# Varying an antibody against phosphoribosyl-ATP diphosphatase

The target is phosphoribosyl-ATP diphosphatase from Flavobacteriia.

Target sequence: MSKKFPFLKKLEHQMEEAKLNDSEYKRIRKKYRSGAAQIAKKMGEEAVEMVIASGEESDEDFLEESADVLYYYLLALHNRGFSLRDVLLILKNRHKDA

Starting antibody Fv, with VH and VL each numbered sequentially: VH: QVQLQESGPGLVKPSETLSLTCTVSGFSVSSFHNHWVRQAPGKGLEWLGVILISGSTSYNTPFTSRLTISVDTSKNQFSLKLSSVTAADTAVYYCARSAYDEIDHWGQGTLVTVSS VL: EIVLTQSPDFQSVTPKEKVTITCRASQSFDVEIHWYQQKPDQSPKLLIKHTDILESGIPSRFSGSGSGTDFTLTINSLEAEDAATYYCQQRAFLTWTFGQGTKLEIK

The two are predicted to dock like this:
């Protein structure tokens, strides 16, 4: 995973460091301080924008909203002390049964 | 500095409830997963359970009917209650924290003896 | 659900030598192993996180490695103060699990 997606590993590392180290990643720390309800609201808003964009003519708009959804999705996981790994383990287990 | 400190009675009678409190400093109790881990004399570490950042709890299977972990954010504390204790519950009890998997800070531990 | 089995349970070791302790997970669920040192009458202390990342303040003679179901803690050039019990630990879903421990004594 980390070899195929080096920026994803970097992004999650930054989200982790922002929880553990209060001297770096000021923007991410500010989002954590806004609280779980605000992070969930942002994720929901971006998900709606992504749905709208899926019906639009621009692939660029769809990708921009998709990136926002992914960002807030990861942030919501990290805010609760989980990471993408936890979700992938669930999906992997489901495929094992299929 | 991140610190956790256990407090509570060191002696509990059989069939009663063991009650411990962990006071934390250097971090908000609501920003980390908070654990109770115990160690019977001469034995290994036994994970009892956790109160997650969300406020939900997860307990080790043998303890699901007897264990309650709770949090008091206004006091920056979390607590353990273990009901119907026996001599088998005699152990050193640790409180601890984790951001994810790894438990990076531990309390000093408190010995609780279950005896008549 | 996931059992961690450490090997050996006990080892008598000589200072300056290399020591290897193993931890085997009962299932391969992309497990990450964390290692702890516990000296007599002390709290456990995190040594290695995420299989191979040395915790801040831990001497560089300690290292971790492994993948799948098989993981190791290595102490390169053992020191007398390394006499302790060592535990591996993982989390799967919402359950934390410790290995049974490996006790090292210095000859």
């Amino acid at each position: 995973m980390s070899k195929k997606f080096p920026f994803l590993k970097k992004l999650e590392h930054q989200m982790e460091e922002a929880k553990l180290n209060d001297s770096e990643y000021k923007r991410i720390r500010k989002k954590y301080r806004s609280g779980a309800a605000q992070i969930a609201k942002k994720m929901g808003e971006e998900a709606v924008e992504m749905v709208i964009a899926s019906g639009e003519e621009s692939d660029e708009d769809f990708l921009e909203e998709s990136a926002d959804v992914l960002y807030y999705y990861l942030l919501a996981l990290h805010n609760r002390g989980f990471s993408l790994r936890d979700v992938l383990l669930i999906l992997k287990n489901r495929h094992k049964d299929a | 500095q991140v610190q956790l400190q256990e407090s509570g009675p060191g002696l509990v009678k059989p069939s009663e409830t063991l009650s411990l409190t962990c006071t934390v400093s250097g971090f908000s109790v609501s920003s980390f997963h908070n654990h109770w881990v115990r160690q019977a004399p001469g034995k290994g570490l036994e994970w009892l359970g956790v109160i997650l950042i969300s406020g939900s709890t997860s307990y080790n299977t043998p303890f699901t009917s007897r264990l309650t972990i709770s949090v008091d954010t206004s006091k920056n504390q979390f607590s353990l209650k273990l009901s119907s204790v026996t001599a088998a519950d005699t152990a050193v009890y640790y409180c601890a924290r984790s951001a994810y998997d790894e438990i990076d800070h531990w309390g000093q531990g408190t010995l609780v003896t279950v005896s008549s | 659900e996931i059992v961690l089995t450490q090997s050996p349970d006990f080892q008598s070791v000589t200072p300056k030598e290399k020591v290897t302790i193993t931890c085997r997970a009962s299932q391969s669920f992309d497990v990450e192993i964390h290692w702890y040192q516990q000296k007599p009458d002390q709290s456990p202390k995190l040594l290695i996180k995420h299989t191979d990342i040395l915790e801040s303040g831990i001497p560089s003679r300690f290292s971790g490695s492994g993948s799948g179901t098989d993981f190791t803690l290595t102490i390169n050039s053992l020191e007398a103060e390394d006499a302790a019990t060592y535990y591996c630990q993982q989390r799967a879903f919402l359950t934390w699990t410790f290995g049974q421990g490996t006790k090292l004594e210095i000859k």

All structures and binding effects here are computed predictions, not experimental measurements.

## Around the target's helices

In the starting design, VH F32 grazes target K19 and L20, while VL D30 forms a salt bridge with target K92. Does VH F32W + VL D30W improve binding? No, predicted binding is on a par, so the start remains the working design. VH W32 rests against target L20, and VL W30 meets target M1, R85 and L88. The added packing may simply offset the lost salt bridge.

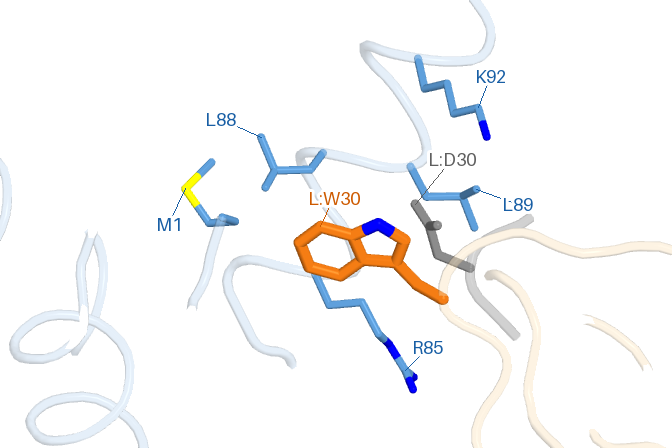
VL D30W beside target M1, R85, L88, L89 and K92, with the old side chain gray, the new one orange and target residues blue. Only one of the repeated predictions is pictured each time, with dashes for its possible hydrogen bonds; the text counts only contacts that most of the models share.

VH E102 sits near target E16, another negative charge. Would VH E102H compromise the antibody's hold? Unlikely: the modelled hold stays about the same, and the substitution is not kept. The histidine only brushes E16, while VL F93 gains contact with target N93. Any repulsion between the glutamates seems to cost little.

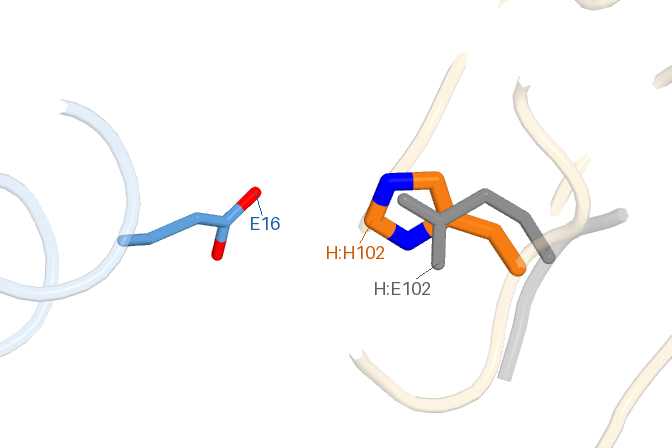
VH E102H beside target E16.

VH I53 lies against target R80. With VH I53H, would the antibody hold on more firmly? No, far less firmly, according to the prediction, so isoleucine stays. The mutant cannot be placed reliably on the target, leaving no contacts to explain the drop. A polar ring may fit poorly where a branched hydrocarbon sits.

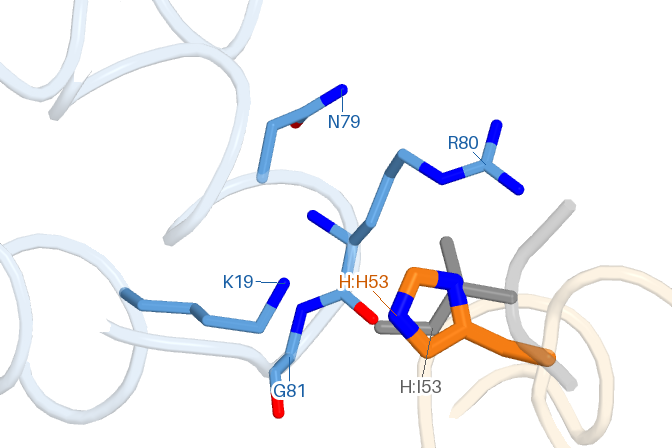
VH I53H with target K19, N79, R80 and G81.

VL F93 contacts target I90. Is binding worse or better with VL F93L? Neither: it is predicted to be about unchanged, and phenylalanine stays. The leucine touches target D86, L89 and I90, while VL R91 loses its packing against target F82. Either hydrophobic side chain appears adequate here.

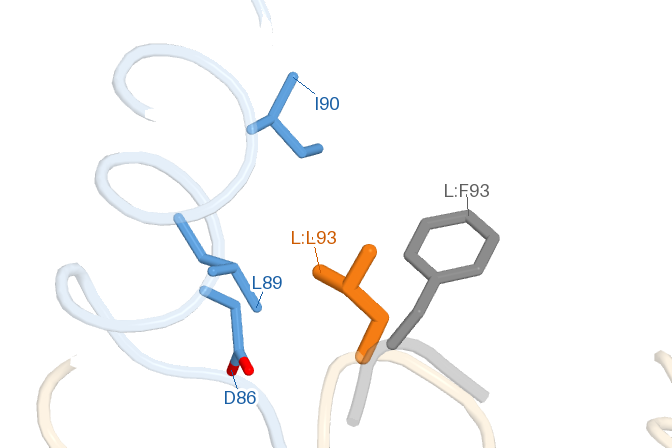
VL F93L with target D86, L89 and I90.

## CDR-L1 and the neighborhood of target R85

VL F29 skims target L89, N93 and K96, next to the salt bridge between VL D30 and target K92. Does VL F29D + D30L make a stronger binder, a weaker one, or no difference? A stronger one in the prediction, and it becomes the working design.

VL D29 touches target L89 and pairs with both K92 and K96, while VL L30 settles against target R85, L88 and L89. VL H50 also gains contact with target E16. An acid facing lysines and a leucine facing leucines plausibly suit this helix, though neither substitution can be credited alone.

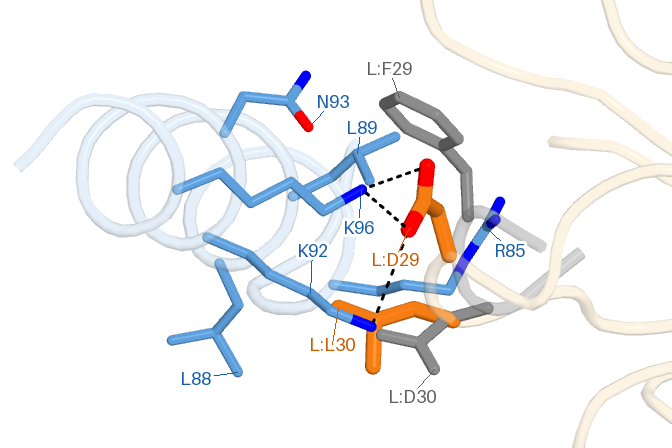
VL F29D + D30L with target R85, L88, L89, K92, N93 and K96.

VH D101 makes a salt bridge with target R85. Does VH D101S improve on the working design? No, computed binding is comparable, and aspartate stays. The serine hardly reaches R85, and VL L30 loses its packing there, while VH H33 gains packing against target G81. This salt bridge appears dispensable.

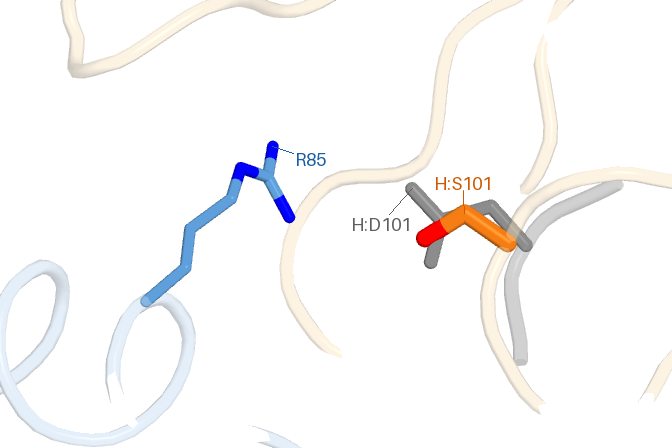
VH D101S beside target R85.

VH H33 hydrogen-bonds to the backbone of target G81, and VL R91 forms a salt bridge with target D86, close to the positive R85. Would VH H33S + VL R91Y compromise the hold? Yes, the predicted hold weakens, and the pair is dropped.

VH S33 makes no lasting contact. VL Y91 touches and hydrogen-bonds to target D86 and makes a backbone hydrogen bond with R85, but VL D29, L30 and H50 all lose packing. Losing the G81 bond, the D86 salt bridge or both could be responsible.

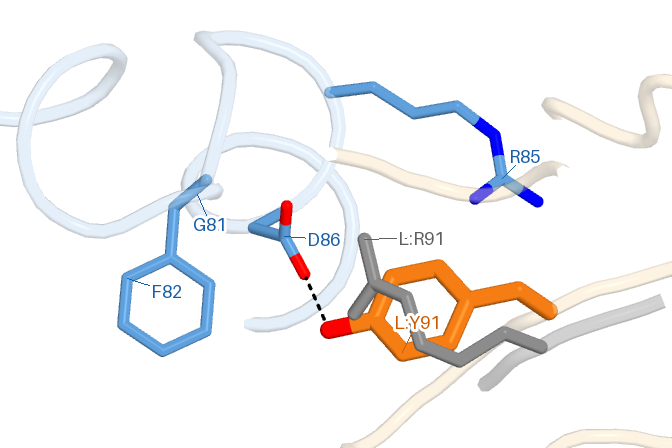
VL R91Y with target G81, F82, R85 and D86.

VL E32 leans on target R85, while VH H33 has its bond to target G81. Would VH H33P + VL E32K give a firmer grip? No, the modelled grip is far weaker, and neither substitution is kept. No trustworthy bound structure emerges. Proline cannot reproduce histidine's hydrogen bond and may distort the loop, but its effect cannot be separated from the lysine's.

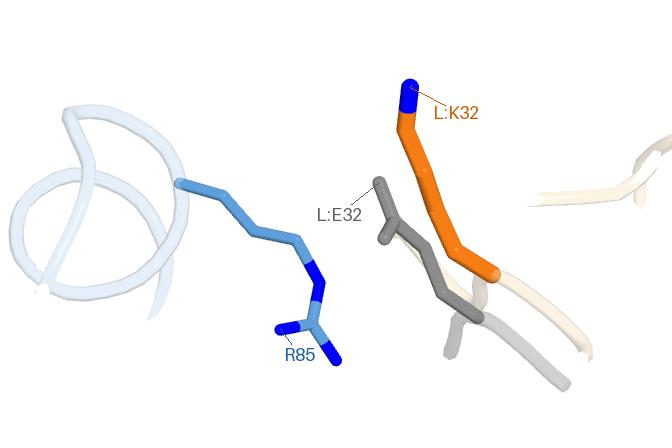
VL E32K beside target R85.

## CDR-H3 together with CDR-L1

VH D104 lightly touches target L20, while VL D29 contacts target L89 and bridges to K92 and K96. Is binding worse or better with VH D104F + VL D29F? Worse, the prediction says, so both aspartates stay. VH F104 finds no stable contact, and VL F29 lies against target L88, L89 and K92. VL E32 also loses its packing against target R85. The new ring contacts probably fail to repay the lost salt bridges, though the VH substitution may contribute.

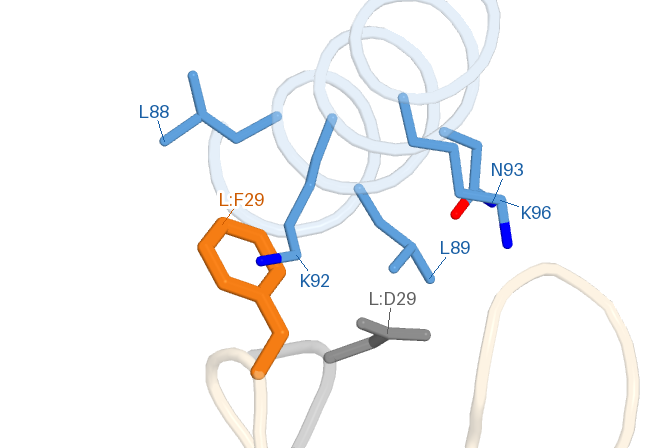
VL D29F with target L88, L89, K92, N93 and K96.

VH Y100 nestles among target E16, K19, H78, G81 and F82, hydrogen-bonding to H78. VL L30 covers target R85, L88 and L89. Where does VH Y100F + VL L30D belong: stronger, weaker or unchanged? It is a weaker predicted binder and is set aside.

Lacking the hydroxyl, VH F100 keeps only target E16 and G81. VL D30 makes a backbone hydrogen bond with target R85 but gives up the leucine's packing, and VH D101 loses its salt bridge. Reduced packing at either substituted site could explain the decline.

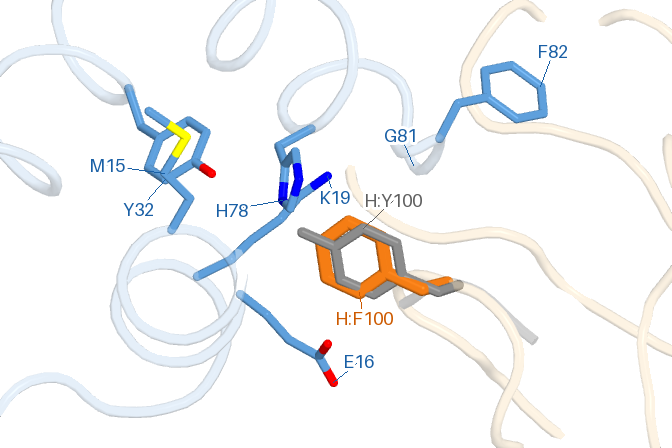
VH Y100F with target M15, E16, K19, Y32, H78, G81 and F82.

## CDR-L3 and neighboring loops

VL A92 has no consistent contact with the target. Does VL A92Q improve binding? Yes, predicted binding improves, and this mutant becomes the working design. The glutamine reaches target L89, while VL D29 shifts its packing from target L89 to K92. The longer side chain probably spans a gap that alanine cannot.

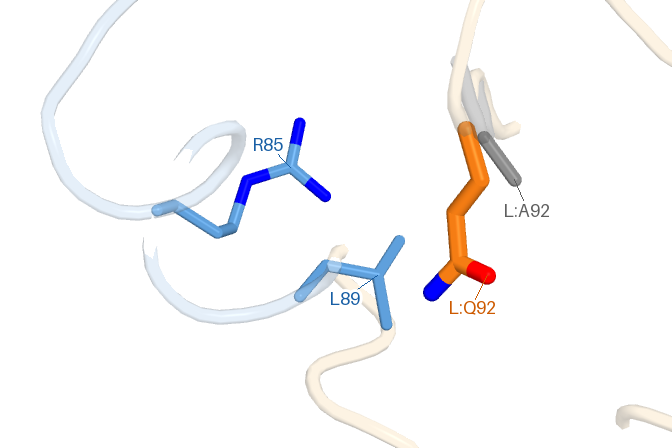
VL A92Q with target R85 and L89.

VL Q92 now touches target L89, and VL L94 touches target F82. Would VL Q92L + L94V loosen the hold? Yes, it is expected to, and the pair is not kept. Both new residues retain those partners, and VL F93 gains contact with target I90. However, VL L30 loses a backbone hydrogen bond with target R85, and VL K49 loses a salt bridge with target E16. The altered shapes may shift how VL sits.

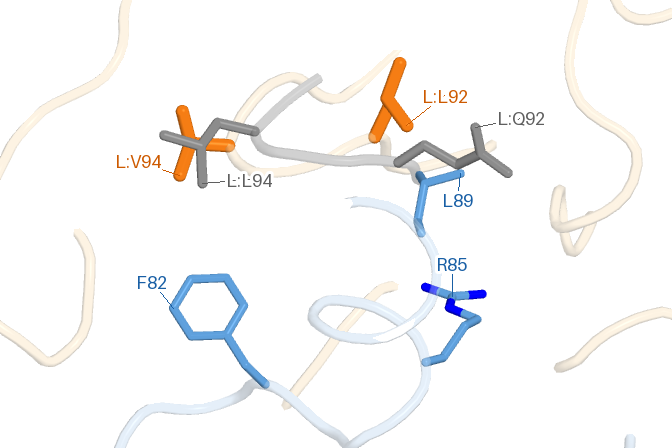
VL Q92L + L94V with target F82, R85 and L89.

With VL L94 still against target F82, would VL L94F make the antibody hold more firmly? No, about as firmly as before in the model, so the working design is unchanged. The new ring also meets F82, suggesting room for a larger hydrophobic group but little benefit from it alone.

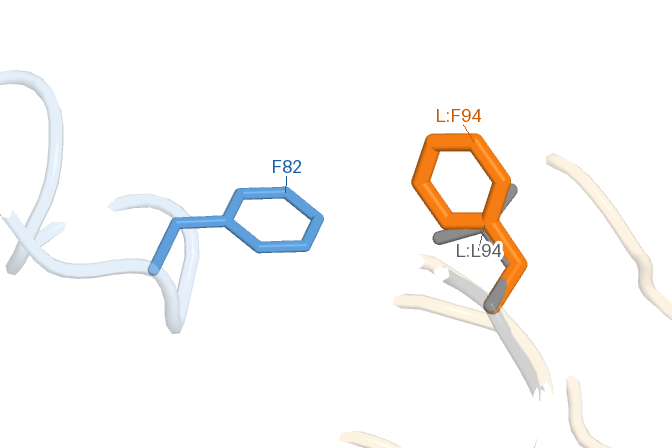
VL L94F beside target F82.

VH R97 just reaches target L20, while VL D29 lies against target K92 and pairs with both K92 and K96. Is binding worse or better with VH R97Y + VL D29Y? Computed binding is worse, and the mutant is dropped. VH Y97 remains marginal, and VL Y29 touches target K92 without either salt bridge. VH A99 and D104 gain contact with target L20, but D104 also nears the like-charged target E16. The lost bridges are a likely cause, although the VH substitution could share the blame.

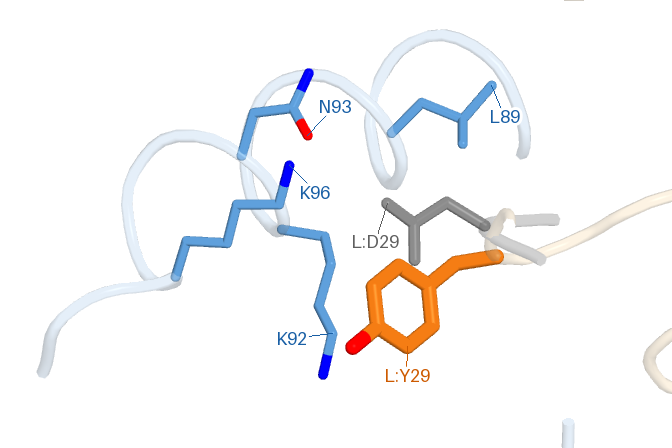
VL D29Y with target L89, K92, N93 and K96.

VL E32 rests against target R85, and VL L94 against target F82. Is VL E32R + L94F a stronger binder, a weaker one, or no different? It is predicted to be stronger and becomes the working design. Both positions keep their partners, and VL F93 gains contact with target I90.

Since VL L94F alone changes little, the gain seems to depend on VL R32, alone or together with the phenylalanine. The contacts do not explain why, as the arginine puts a positive charge beside target R85.

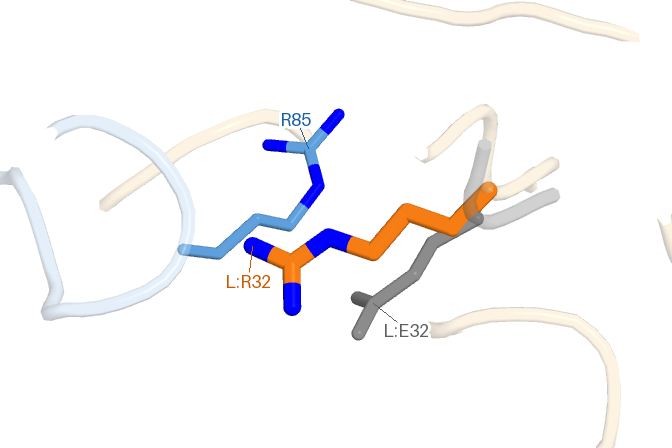
VL E32R beside target R85.

## The whole interface

The best design overall carries VL F29D + D30L + E32R + A92Q + L94F, with VH unchanged. It is predicted to bind far better than the start, and its interface is modelled with confidence.

Final sequence: VH: QVQLQESGPGLVKPSETLSLTCTVSGFSVSSFHNHWVRQAPGKGLEWLGVILISGSTSYNTPFTSRLTISVDTSKNQFSLKLSSVTAADTAVYYCARSAYDEIDHWGQGTLVTVSS VL: EIVLTQSPDFQSVTPKEKVTITCRASQSDLVRIHWYQQKPDQSPKLLIKHTDILESGIPSRFSGSGSGTDFTLTINSLEAEDAATYYCQQRQFFTWTFGQGTKLEIK

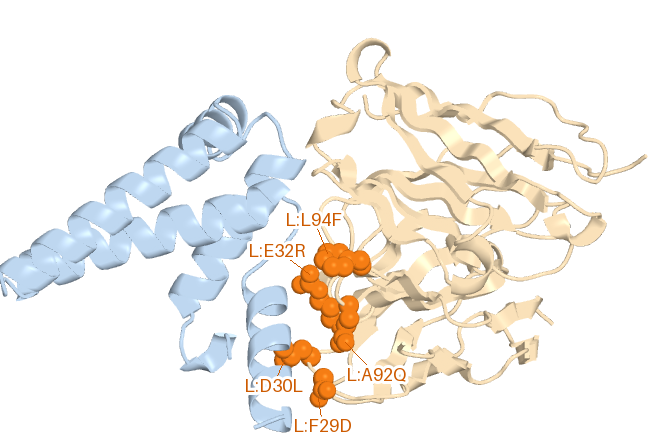
The final complex, with the target pale blue, the binder pale orange and side chains that differ from the start as orange spheres.

What does this target want from a binder? Along its helix from R85 to K96, the predictions favor aspartate at VL 29 for target K92 and K96, leucine at VL 30 for target L88 and L89, and glutamine at VL 92 for target L89. VL 93 and 94 accept leucine or phenylalanine against target I90 and F82. Arginine at VL 32 is favored alongside VL F94, so target R85 need not be surrounded by acids.

The predictions also favor keeping VH I53 against target R80. Evidence from paired substitutions supports keeping VH H33 and VH Y100 for their hydrogen bonds to target G81 and H78, and VL R91 for its salt bridge with target D86. The modelled results argue against histidine at VH 53, the combination VH H33P + VL E32K and, less directly, an aromatic ring in place of the acid at VL 29.